Biochemist: A lone tryptophan sits on a strand in the binding site of our target, bacterial integration host factor subunit alpha.

The target reads: MTLTKDTLIEMIRDKVGFPVKEAKDILETVLEEIKQKLEEGREVKISGFGKWTVKEKRSRPGRNPHTGQRIEITARRVVTFHPSDKLRESVNRQERVTDTGTSGDDEFE

The starting binder, our first reference, reads: DIREELIELKILYELGYLINMIIAEIFGKEDEEQRKRAEKNAKAFKKRAEILEKLIEKIDEEEEQ

Structural biologist: That binder is two helices joined by a loop. All structures and outcomes here are computed, with no measurements behind them.

Biochemist: What does I23V, in the binder's first helix, do to binding?

Structural biologist: Predicted strength falls sharply. Ile23 rests against target Leu38, Trp52 and Val79, while the valine variant has no reliable pose. One carbon fewer probably leaves this hydrophobic pocket underfilled.

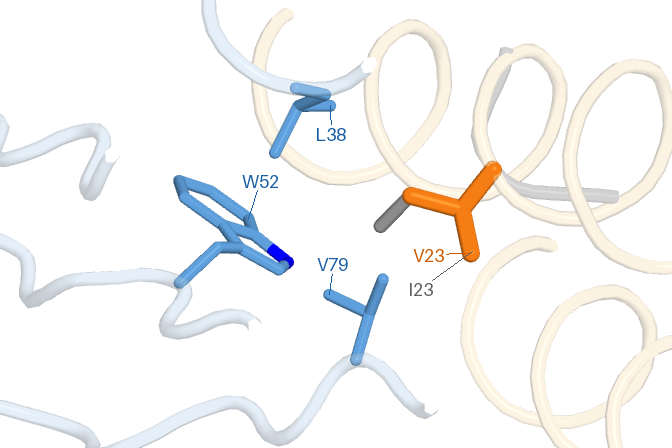
I23V overlaid on the reference pose by target Leu38, Trp52 and Val79, with the old side chain gray, the new orange and target residues blue. Each close-up shows one of several predicted models, with close polar atoms joined by dashes; the discussion ignores those that don't recur across predictions.

Biochemist: Is binding better after N41M, in the second helix?

Structural biologist: No, it is predicted to be far worse, with no dependable placement. Asn41 touches target Phe108 and hydrogen-bonds to the backbone of Glu109, a bond methionine's side chain is unlikely to replace.

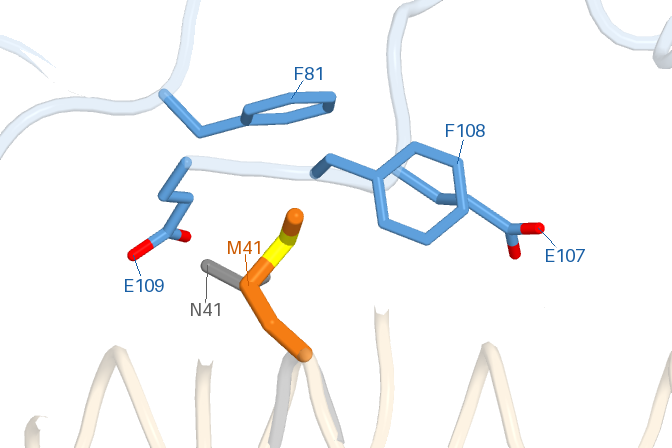
N41M overlaid on the reference pose near target Phe108 and Glu109.

Biochemist: Does E8D, in the first helix, preserve, improve or reduce binding?

Structural biologist: It greatly reduces predicted binding. Glu8 lies against target Lys15 and forms a salt bridge with it. Aspartate keeps the charge but may lack the reach, and the pose becomes uncertain.

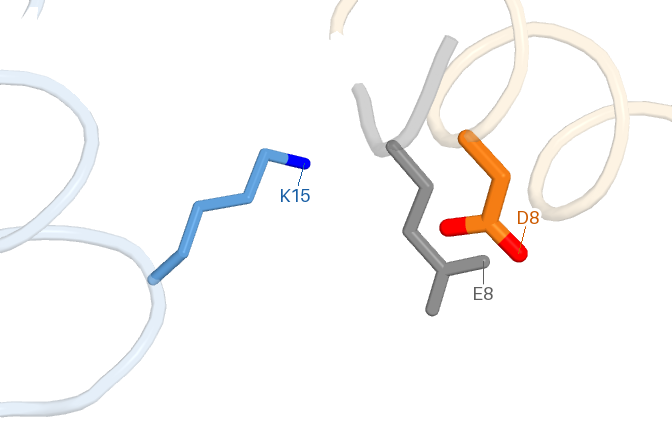
E8D beside target Lys15.

Biochemist: Does E14D, further along, leave affinity intact?

Structural biologist: No, computed affinity drops steeply, without a convincing pose. Glu14 leans on target Thr4 and Thr7. Aspartate offers less nonpolar surface and favors helices less, and either could matter.

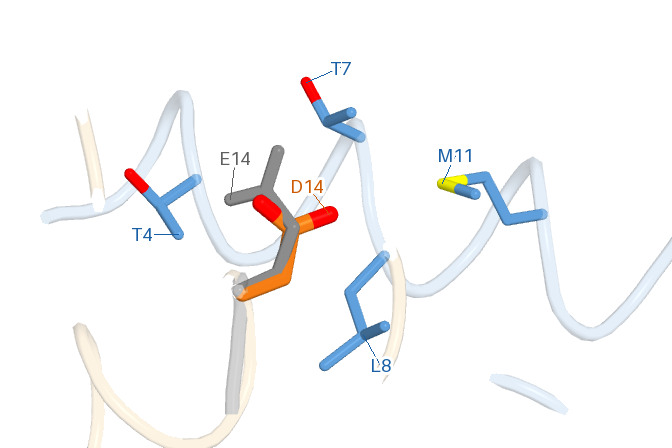
E14D overlaid on the reference pose near target Thr4 and Thr7.

Biochemist: What is the impact of N20E, in the first helix?

Structural biologist: Predicted strength increases, so this variant becomes the reference. Asn20 only grazes target Trp52, whereas the longer glutamate hydrogen-bonds to it, presumably at the ring NH. Binder Phe45 also gains contact with that tryptophan. Together these apparently outweigh lost salt bridges to target Lys35 and Glu95.

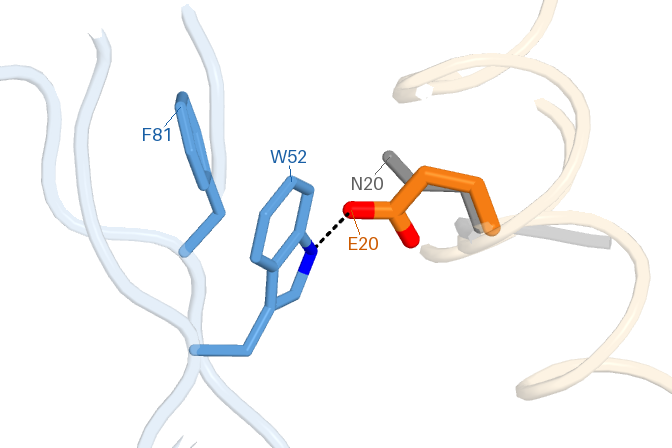
N20E with target Trp52 and Phe81.

Biochemist: Is it better with R48Y, in the second helix, or not?

Structural biologist: Better in the prediction, and the edit is carried forward. Arg48 contacts target Val91, Gln94, Asp106 and Phe108. Tyrosine gives up Asp106, keeps the others, and hydrogen-bonds to Glu95 and, through backbone, Gln94. Binder Tyr13 also gains a bond to Gln94. A ring with a polar tip seems suited to this mixed surface.

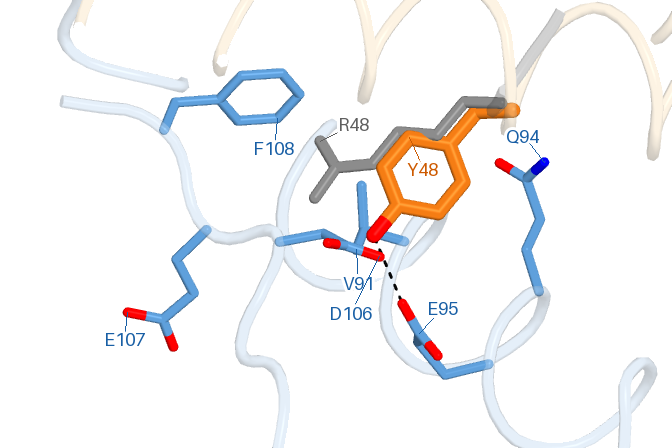
R48Y among target Val91, Gln94, Glu95, Asp106 and Phe108.

Biochemist: Back in the first helix, is binding preserved, improved or reduced following L15K?

Structural biologist: Heavily reduced, the prediction says. Leu15 sits against target Leu8, and with lysine no trustworthy pose emerges. Placing a charge against that greasy surface is probably costly.

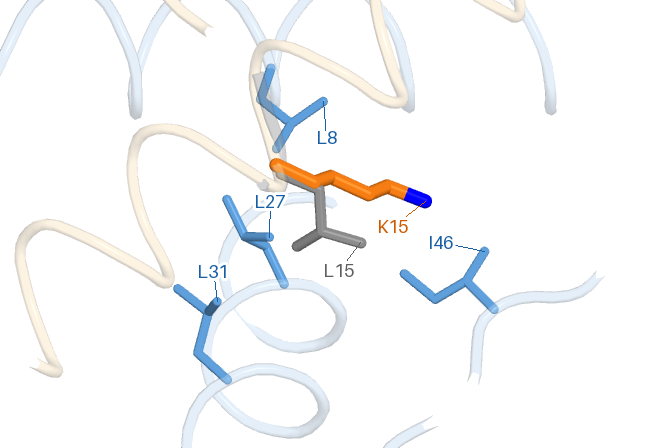
L15K overlaid on the reference pose near target Leu8, Leu27, Leu31 and Ile46.

Biochemist: Does affinity stay intact with L18V, one turn along?

Structural biologist: No, predicted affinity drops. Leu18 spans target Thr4, Lys5 and Leu31, but valine reaches only Leu31. It appears too short to bridge the patch.

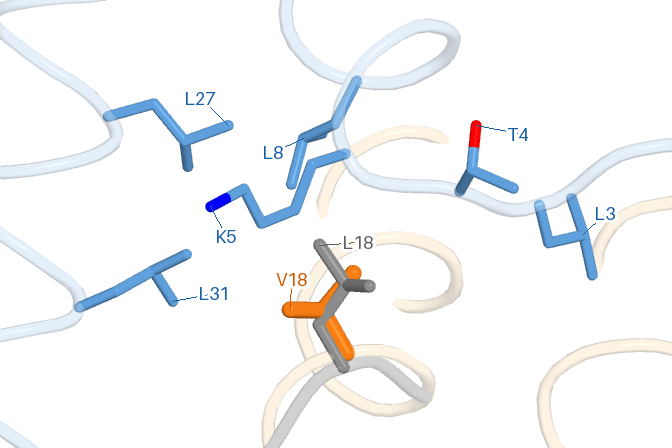
L18V near target Thr4, Lys5 and Leu31.

Biochemist: What effect does I26V have, near the binder's loop?

Structural biologist: Computed strength is about the same, and the reference stands. Both side chains contact target Lys35 and Glu39, so isoleucine's extra carbon seems dispensable here.

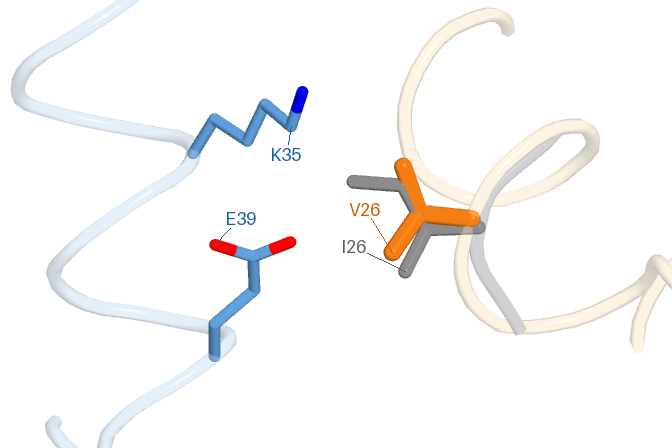
I26V against target Lys35 and Glu39.

Biochemist: Is binding better after L18F?

Structural biologist: Not better; essentially unchanged in the model, so leucine stays. Phenylalanine keeps leucine's partners and adds target Leu8. However, binder Glu14 and Tyr17 shift from target Thr4 to Leu3, and binder Leu15 from Leu8 to Leu31. The bulk seems to rearrange packing without a net gain.

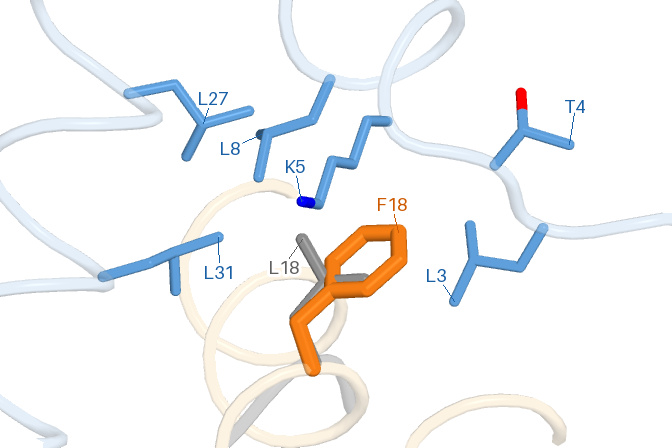
L18F among target Leu3, Thr4, Lys5, Leu8 and Leu31.

Biochemist: Does I11F, also in the first helix, preserve, improve or reduce binding?

Structural biologist: It improves predicted binding, giving a new reference. Ile11 contacts target Leu8 and Met11, and phenylalanine extends to Ile12 too. Some neighboring contacts come and go, but the ring probably covers this hydrophobic helix face more fully.

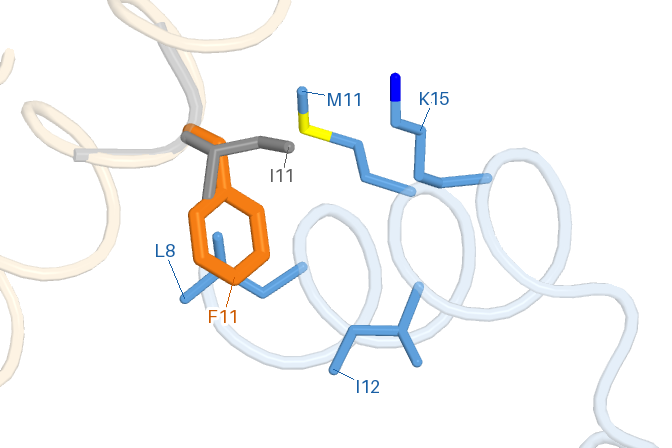
I11F beside target Leu8, Met11 and Ile12.

Biochemist: Does R37M, in the second helix, leave affinity intact?

Structural biologist: No, modelled affinity drops. Arg37 lies against target Glu109, while methionine finds no lasting partner. Binder Lys40 and Asn41 also lose their salt bridge and hydrogen bond to Glu109, suggesting that arginine helps hold the target's acidic tail.

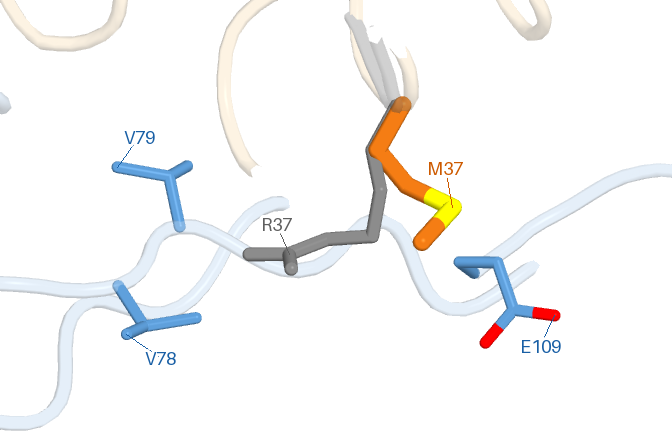
R37M near target Val78, Val79 and Glu109.

Biochemist: What is the impact of L9I, in the first helix?

Structural biologist: Predicted strength decreases. Leu9 meets target Phe49, whereas isoleucine merely brushes Ser90. Branching nearer the backbone may keep it off the ring, and gains by binder Tyr13 and Glu20 apparently don't compensate.

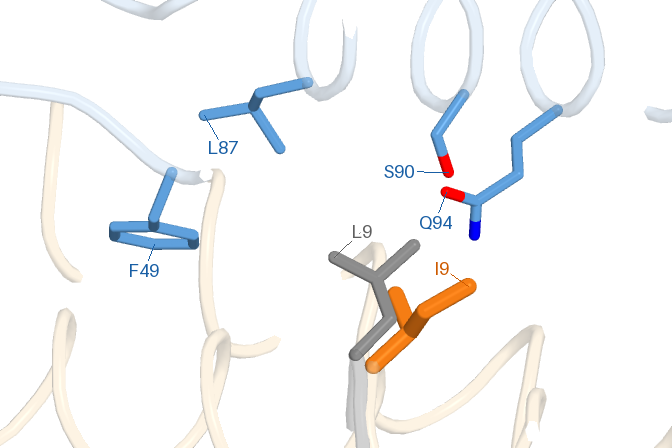
L9I near target Phe49 and Ser90.

Biochemist: Is binding better after I22R, later in that helix?

Structural biologist: No, it is predicted to be worse. Ile22 nestles against target Leu31 and Lys35, while arginine holds no consistent contact. A positive charge probably suits neither the leucine nor the lysine.

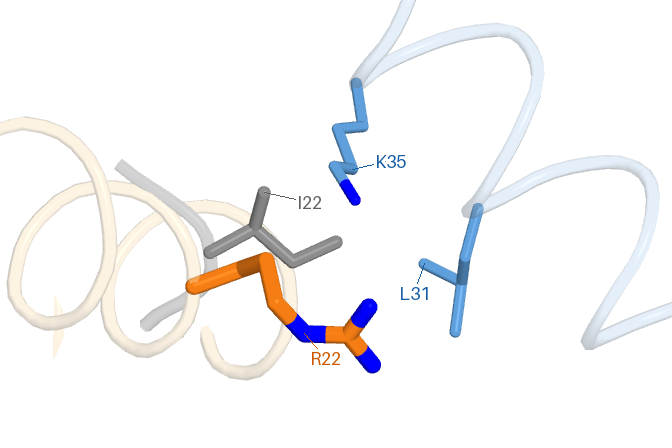
I22R beside target Leu31 and Lys35.

Biochemist: Is binding preserved, improved or reduced following E14L?

Structural biologist: Improved in the calculation, and this variant becomes the reference. Glu14 at this stage contacts target Thr4 and Leu8; leucine keeps both and adds Thr7. Taken with the aspartate result, this suggests that the position rewards nonpolar packing over charge.

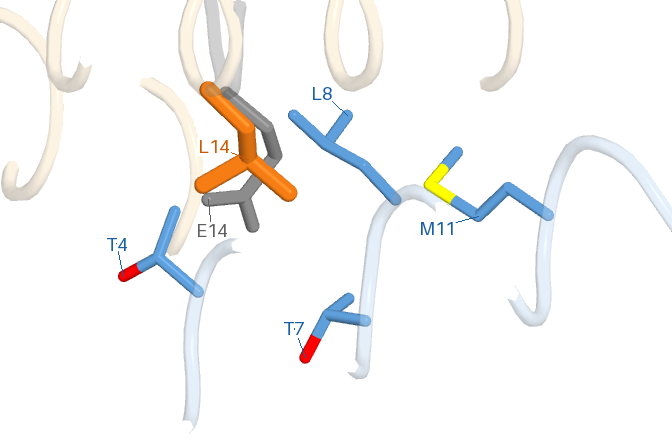
E14L with target Thr4, Thr7 and Leu8.

Biochemist: On this reference, does R37M leave affinity intact?

Structural biologist: No, predicted affinity drops again. Here Arg37 forms a salt bridge with target Glu109, which neutral methionine cannot do; it only skims target Val79. Several contacts elsewhere disappear too.

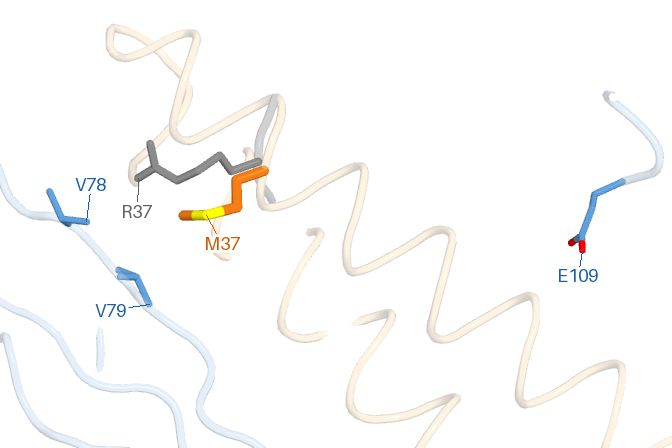
R37M with target Val79 and Glu109.

Biochemist: What does F45Y, in the second helix, do?

Structural biologist: Computed strength decreases sharply, leaving no credible pose. Phe45 sits among target Phe49, Trp52, Phe81 and Phe108. That aromatic cluster may offer a hydroxyl neither room nor a partner.

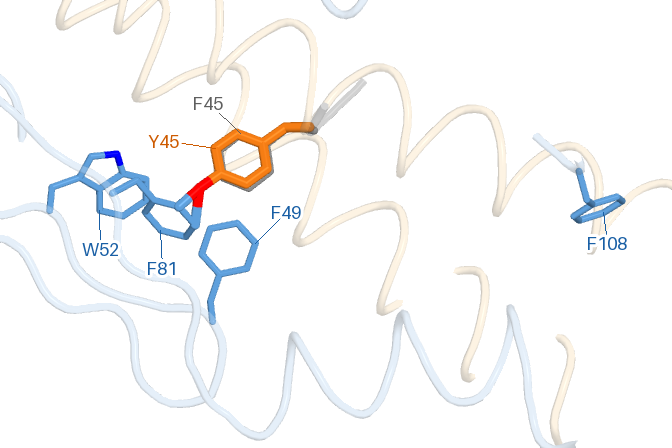
F45Y amid target Phe49, Trp52, Phe81 and Phe108.

Biochemist: Which design is best overall?

Structural biologist: The one carrying N20E, R48Y, I11F and E14L. It is predicted to bind far better than the start, with a confidently modelled interface.

Its sequence is: DIREELIELKFLYLLGYLIEMIIAEIFGKEDEEQRKRAEKNAKAFKKYAEILEKLIEKIDEEEEQ

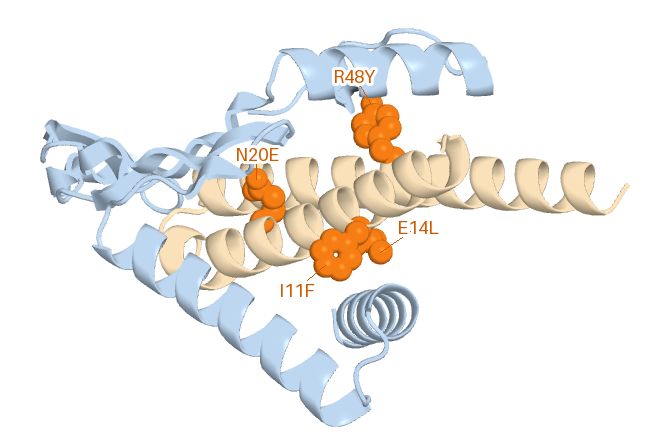
The final complex, with the target pale blue, the binder pale orange and the changed side chains as orange spheres.

Biochemist: So what does this target want from a binder?

Structural biologist: The predictions favor a well-fitted hydrophobic core. On the binder, that means Phe45 in the aromatic cluster, Ile23 beside target Trp52, Leu9 on target Phe49 and Ile22 on target Leu31. Around target Leu8, they favor phenylalanine at binder position 11, leucine at 14 and 15, and leucine or phenylalanine at 18.

They also favor polar groups with specific partners: binder Glu20 for target Trp52, Glu8 for target Lys15, Tyr48 for target Gln94 and Glu95, and Arg37 and Asn41 for target Glu109.

They disfavor valine at binder positions 18 and 23, although 26 tolerates it, as well as isoleucine at 9 and aspartate at 8 or 14. Predicted binding also suffers from positive charge at 15 or 22, a hydroxyl at 45, and methionine replacing the polar residues that meet the target's tail.